The nanobody covered a mostly helical surface of Marinobacter FliT, formed by the start of the chain and a later helical stretch. Acidic side chains lay there beside arginines and a few aliphatic residues. All structures and binding effects described here came from computation, and none was measured in an experiment.

Target sequence: MTNDAHEALARLDERIDQLQRALEARDWTRLGELNADVRTLIDPVMDAMEQRQLAPTEVQKRLRTLEQFVQQADSKAREARDEAREALEQVGQNRKAASTYARVSGRDRS

Starting nanobody: QVQLVESGGGLVQPGGSLRLSCAASGFTFSEHGMNWVRQPPGKGLEWVSGINSSGSLTTYADSVEGRFTIIRDNDKKMVYLQMTSLKTEDTAVYYCARYRDSGGTLTLEHEGQGTQVTVSS

Computed backbone of the complex, before any changes:
Amino acid sequence: MTNDAHEALARLDERIDQLQRALEARDWTRLGELNADVRTLIDPVMDAMEQRQLAPTEVQKRLRTLEQFVQQADSKAREARDEAREALEQVGQNRKAASTYARVSGRDRS
Amino acid sequence: QVQLVESGGGLVQPGGSLRLSCAASGFTFSEHGMNWVRQPPGKGLEWVSGINSSGSLTTYADSVEGRFTIIRDNDKKMVYLQMTSLKTEDTAVYYCARYRDSGGTLTLEHEGQGTQVTVSS
């Protein structure tokens, strides 16, 4: 019975979907939690492949999907960081403008 | 309550085609992988095909690889099995199923009545 092998693959496939949903939501904390034990889901799949209970092409498809996911996650993390940097720079510019306006107003009174 | 309702079975000749449908309700369909299993006459259940929540990853039993295609539509909460090049050994009651996590162990559960596929000359 290959029920254990298909179960292992199903656990990995569902984790891949959980990772993709967390990435789409930009839930970085959840992504980190989901990623922490991905290896524990891969190891049984690799064991099943070695025991010829899963076709190597099916396992390779999952590993490629995970590799592509990592590339996408890295790209989106950079985008989020750049957006936050730009927003903080704008806050800084607004504060500088407000400070300049206050100094000019106070100086005019003097 | 979880409900899975299969349909689309029938009598076909060898080499024919059928498309099975499974309508799901009572759970968040888009967050669960779905599977087709079948029960040939006088035999136990055998797993046929699986598809993950998003539909991006599919898996097939060796006996149906290249002949069957699993598809899902998360908006309509449907999963399908497109069967082509049918053989007499494909004769079975077909069920859709999902894995259920019971205390850390996944069990493959079907809820519906199934749909009969009979491939005969």

Numbering ran sequentially along each chain, without an antibody scheme. At the start, binder Asn52, Ser53 and Ser54 hydrogen-bonded to target Asp17, while binder Leu57 lay against target Asp13, Ile16, Lys61 and Arg62. Each mutant was built on and compared with the best design so far, called the template.

Changing Thr59 to Arg and Leu106 to Glu raised predicted affinity. Thr59 had touched target Leu9 and hydrogen-bonded to target Arg62. Arg59 lay along target Leu9 and Ala10 and formed a salt bridge with Asp13, which may have outweighed its closeness to the positive Arg62. Glu106 gave up the leucine's hold on target Glu7 and Arg11, and binder Leu57 lost target Ile16. Both changes were carried forward.

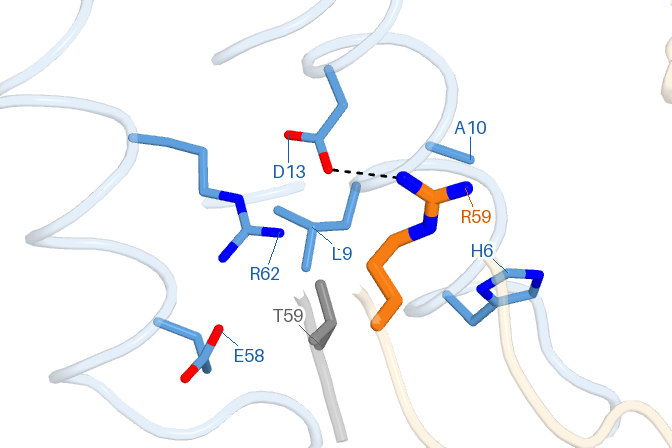
Thr59 to Arg near target Leu9, Asp13 and Arg62, with the old side chain gray, the new one orange and target residues blue. Throughout, dashed lines are the polar contacts of just the one model drawn; the text counts only contacts that most of the models share.

His32 to Asn with Arg59 to Thr gave a large predicted loss, and the mutant could not be placed reliably on FliT. His32 had only grazed target Glu14, so removal of the salt bridge to target Asp13 was the likelier cause. However, the starting design had docked with Thr59, so that change was probably not the whole explanation.

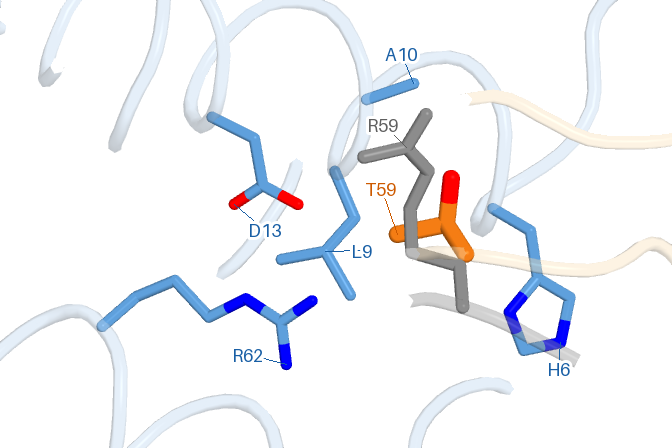
Arg59 to Thr beside target Leu9, Ala10 and Asp13.

The mutant carrying Asn52 to Ser and Leu57 to Phe far outperformed the template in silico. Ser52 shed the asparagine's packing but kept a hydrogen bond to target Asp17, against which binder Ser54 now also rested. Leu57 had touched target Asp13 and Lys61, whereas Phe57 covered Asp13, Ile16, Arg62 and Thr65. The ring plausibly filled the space between the helices better, while the smaller serine let the loop settle. Both changes entered the template.

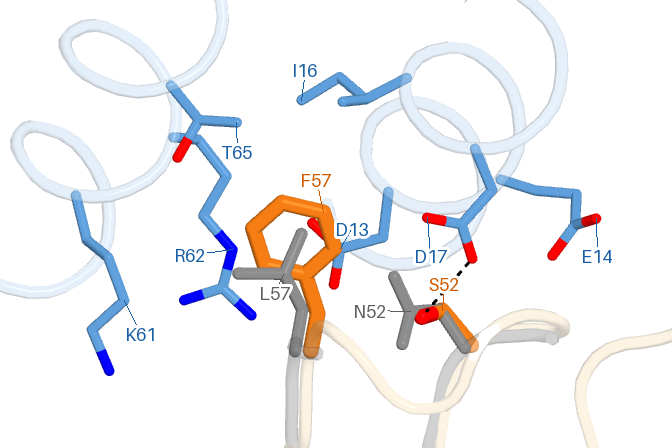
Asn52 to Ser and Leu57 to Phe among target Asp13, Ile16, Asp17, Arg62 and Thr65.

With Ser30 to Asp and Ser52 to Tyr, predicted affinity fell sharply. No dependable complex emerged. Ser30 had been peripheral, just brushing target Arg21, while Ser52 had bonded directly to target Asp17. A tyrosine ring was probably too bulky for that close approach.

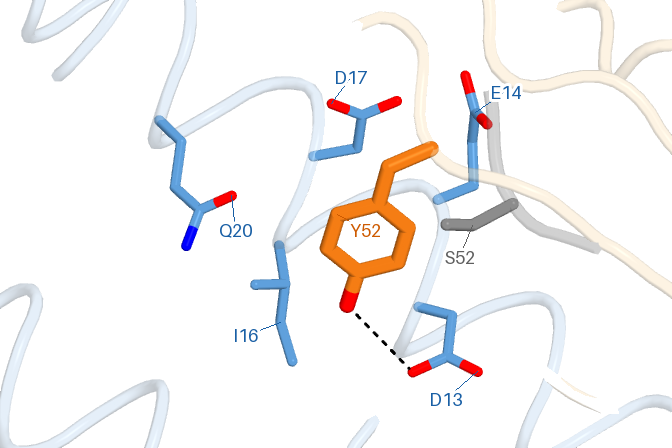
Ser52 to Tyr near target Asp13, Ile16 and Asp17.

Ser53 to Gln and Tyr99 to Val together underperformed by a wide margin in silico. The Ser53 hydroxyl had hydrogen-bonded to target Glu14, Asp17 and Arg21. Glutamine retained most of this network and added packing, but lost the side-chain bond to Asp17. Val99 made no lasting contact, where tyrosine had bonded to target His6 and leaned on Glu7. Either loss could have mattered.

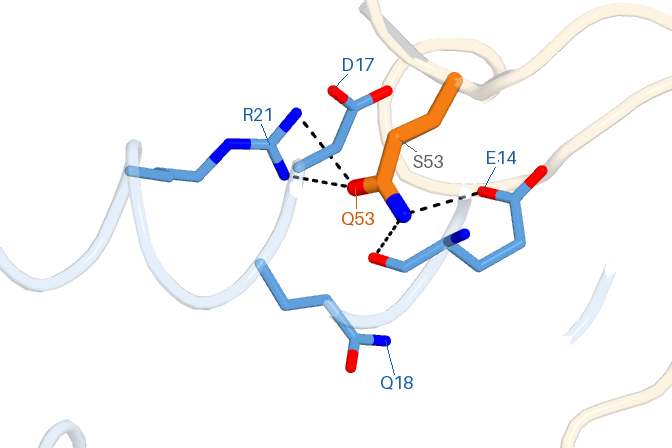
Ser53 to Gln facing target Glu14, Asp17 and Arg21.

Pairing Ser53 to Asp with Tyr99 to Val also brought a large predicted loss. Asp53 gained a salt bridge to target Arg21, but lost the bonds to target Glu14 and set a negative charge beside Asp17, against which binder Ser54 no longer packed. Val99 again had no steady partner. Because this mutant and the previous one shared the valine, the cost at position 53 remained uncertain.

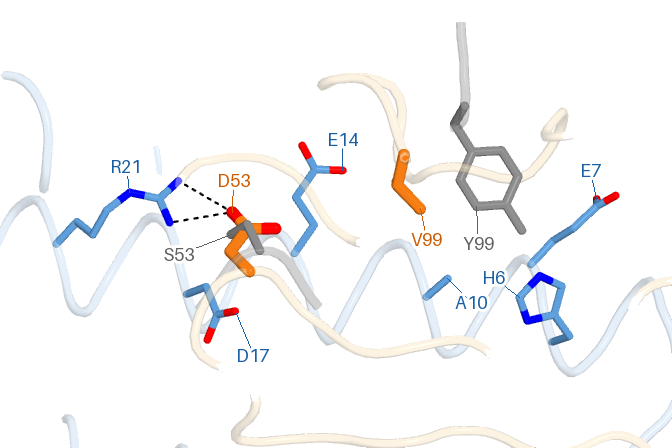
Ser53 to Asp and Tyr99 to Val with target His6, Glu7, Asp17 and Arg21.

Glu31 to Gly and Glu106 to Tyr left predicted affinity about level. Position 31 stayed at the fringe of target Glu14 and Arg21. Tyr106 rested on target Arg11, which the glutamate had scarcely reached, but the added contact brought no net benefit. Neither change was kept.

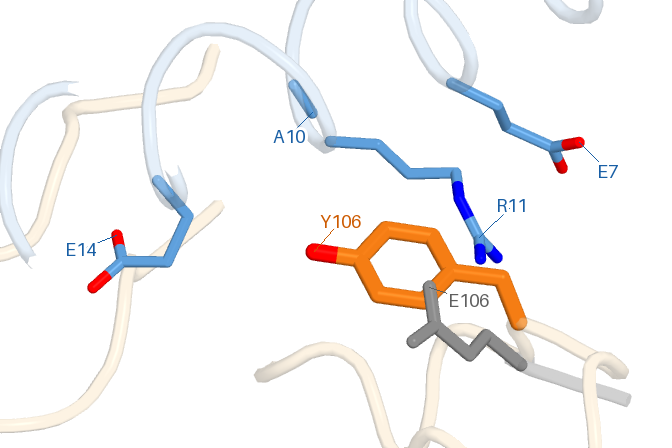
Glu106 to Tyr near target Glu7 and Arg11.

After Ser52 to Asn and Ser54 to Thr, predicted affinity fell steeply. Asn52 still hydrogen-bonded to target Asp17 and also packed there, but Thr54 lost the serine's packing and its backbone and side-chain bonds to that residue. The extra methyl group may have disturbed the tight turn, although the return of asparagine could have contributed.

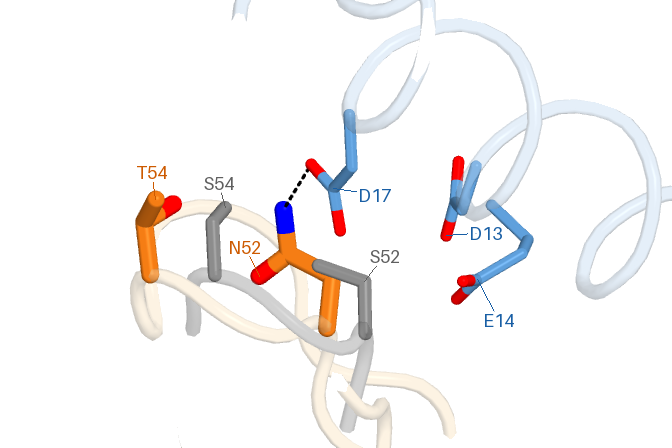
Ser52 to Asn and Ser54 to Thr around target Asp13, Glu14 and Asp17.

The mutant with Ser53 to Lys and Arg59 to Tyr badly underperformed in silico and had no trustworthy binding geometry. Tyrosine could not replace the salt bridge to target Asp13. Lysine might have seemed suited to target Glu14 and Asp17, but it was probably too long for the serine's niche, and target Arg21 could have repelled it.

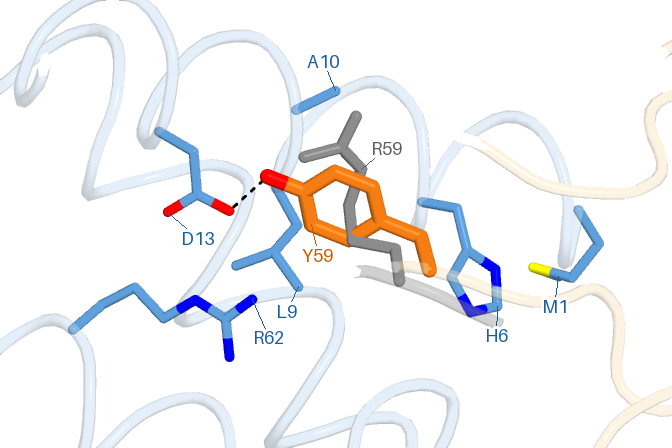
Arg59 to Tyr beside target Leu9, Ala10 and Asp13.

Ser53 to Glu plus Phe57 to Met produced a large predicted loss, and the nanobody shifted on FliT. Glu53 paired with target Arg21 but sat near the like charges of Glu14 and Asp17, and the serine's bonds to Asp17 were gone. Met57 kept the ring's partners except target Thr65. New hydrogen bonds from binder Ser56 to target Asp17 and Gln20 evidently did not compensate.

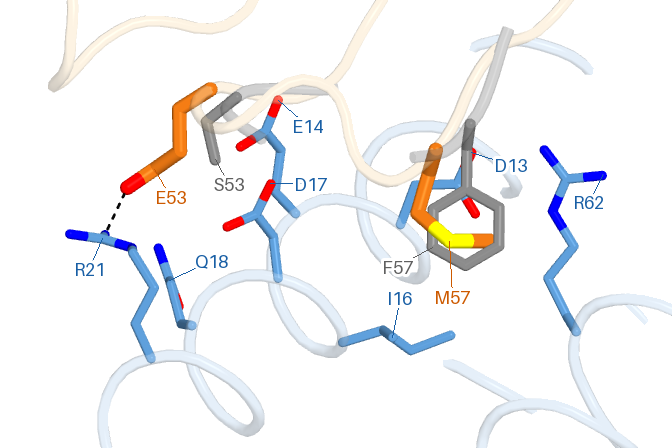
Ser53 to Glu and Phe57 to Met with target Glu14, Ile16, Asp17 and Arg21.

When Phe57 went to Tyr and Arg59 to Asp, predicted affinity fell far below the template's. The docking was too uncertain for new contacts to be read. Aspartate would have turned attraction to target Asp13 into repulsion, and the tyrosine hydroxyl may have fitted poorly near target Ile16.

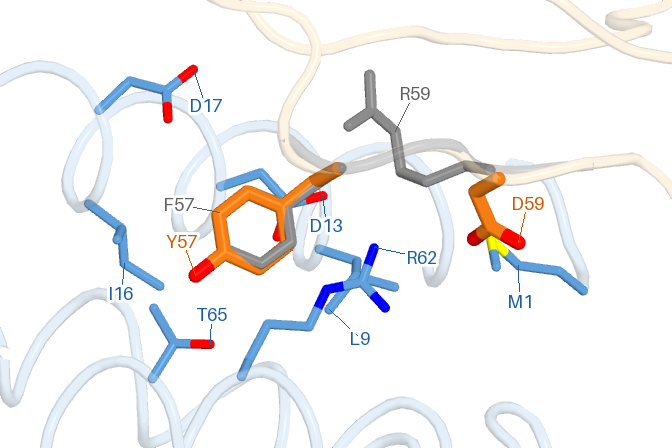
Phe57 to Tyr and Arg59 to Asp, laid onto the template's pose, near target Asp13, Ile16 and Arg62.

Phe57 to His with Arg59 to Lys underperformed heavily in silico, leaving no convincing complex. Histidine kept a ring but offered target Ile16 a smaller, more polar face. Lysine kept the charge but lacked arginine's flat guanidinium group for pairing with target Asp13. At least in combination, these similar side chains were poor substitutes.

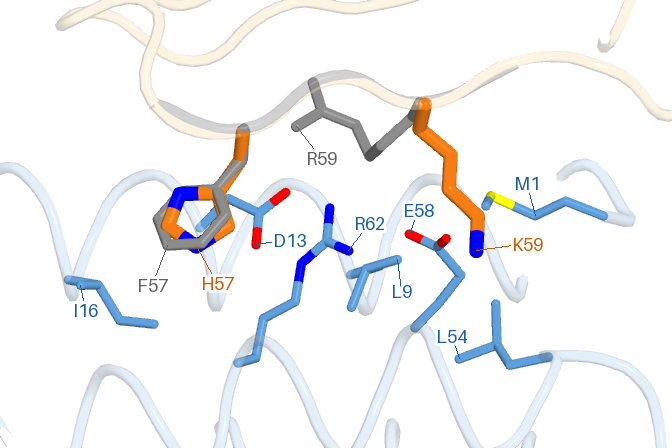
Phe57 to His and Arg59 to Lys, overlaid on the template's pose, with target Leu9, Asp13 and Ile16.

For Ser30 to Gln and Phe57 to Asp, the predicted loss was large, and the binding mode was unresolved. Ser30 had contributed little contact, so suspicion fell on Asp57, which replaced the broad nonpolar face on target Ile16 with a short acid near target Asp13.

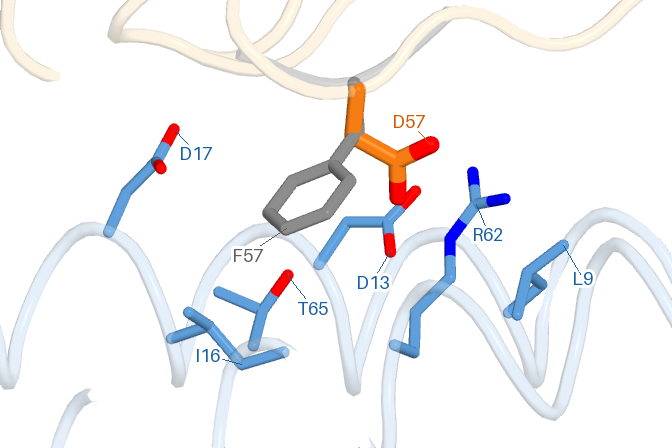
Phe57 to Asp, superimposed on the template's pose, among target Asp13, Ile16, Arg62 and Thr65.

Combining Ser53 to Asp with Arg59 to Asn greatly lowered predicted affinity. No reliable placement was found. The changes probably weakened neighboring anchors at once, putting an acid beside target Glu14 and Asp17 and removing the positive partner of target Asp13.

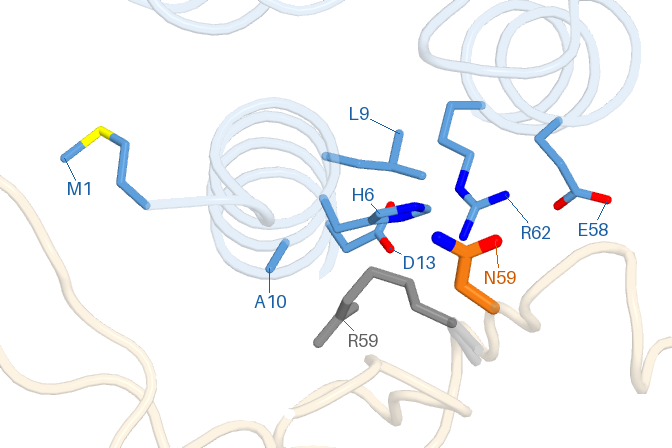
Arg59 to Asn near target Leu9, Ala10 and Asp13.

Gly33 to Tyr and Ser56 to Thr yielded a mutant that strongly underperformed in silico. Gly33 had hardly met target Glu14, whereas Tyr33 pressed on target Ala10 and Asp13. Position 56 remained marginal. Binder Arg59 left target Ala10 and engaged His6 and Glu58, binder Thr58 lost its backbone bond to target Arg62, and binder Trp47 lost target Met1. The new ring seemed to gain its contacts by displacing established ones.

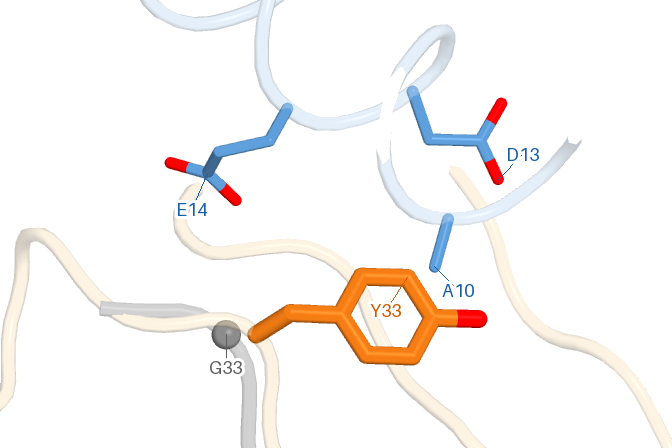
Gly33 to Tyr facing target Ala10, Asp13 and Glu14.

With Tyr99 to His and Glu106 to Leu, the mutant roughly matched the template in silico. His99 lost the tyrosine's contacts with target His6 and Glu7, and Leu106 only skimmed target Asn3. Hydrogen bonds appeared from binder Gly33, Asp101 and Thr105 to target Glu14, Arg11 and His6, respectively, perhaps offsetting the loss. The template was retained.

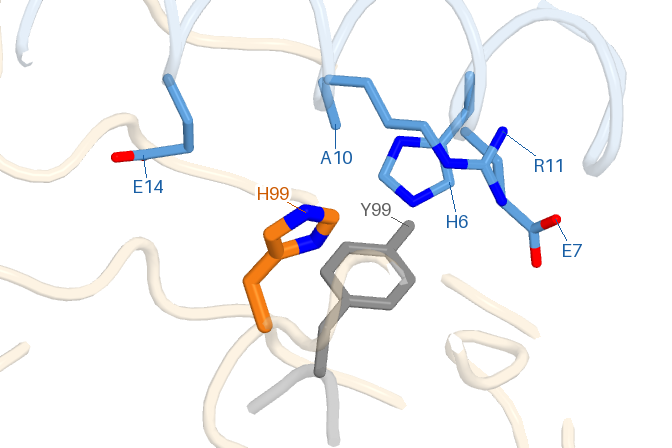
Tyr99 to His near target His6, Glu7, Ala10 and Arg11.

Ser52 to Pro with Leu108 to Phe led to a large predicted loss. Pro52 touched target Asp13 but had no hydroxyl to offer Asp17. Binder Ser53 also lost its side-chain bond to target Glu14, and binder Ser54 its packing on target Asp17. Position 108 remained at the edge of target His6, so distortion of the serine loop was the more plausible cause.

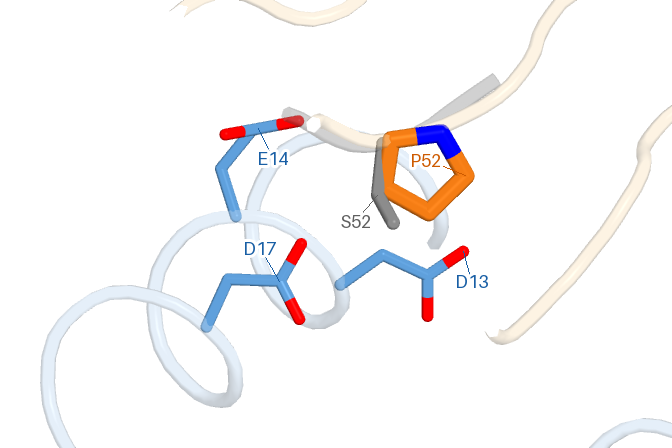
Ser52 to Pro beside target Asp13, Glu14 and Asp17.

The best design carried Asn52 to Ser, Leu57 to Phe, Thr59 to Arg and Leu106 to Glu. It far outperformed the start in silico, and its interface was predicted with confidence.

Final nanobody: QVQLVESGGGLVQPGGSLRLSCAASGFTFSEHGMNWVRQPPGKGLEWVSGISSSGSFTRYADSVEGRFTIIRDNDKKMVYLQMTSLKTEDTAVYYCARYRDSGGTETLEHEGQGTQVTVSS

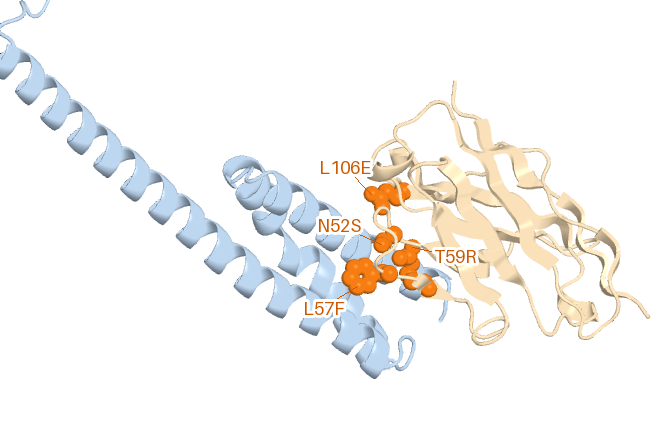
The whole final complex, with FliT pale blue, the nanobody pale orange and side chains that differ from the start as orange spheres.

Against this surface, the predictions favored small hydroxyl side chains at binder positions 52, 53 and 54, gathered around target Asp17, with Ser53 also reaching target Glu14 and Arg21. They favored a nonpolar aromatic ring at position 57, over target Ile16 and its neighbors, and arginine at 59 to pair with target Asp13. Binder Trp47, Thr58 and Tyr99 supplied supporting contacts, although histidine at 99 was tolerated in one pairing, as were changes at 31 and 106. Since changes always came in pairs, each preference remained an inference. The predictions argued against bulky residues, acids or proline in the serine loop, a large side chain at 33, and replacing Phe57 or Arg59, even where a substitution offered a new contact.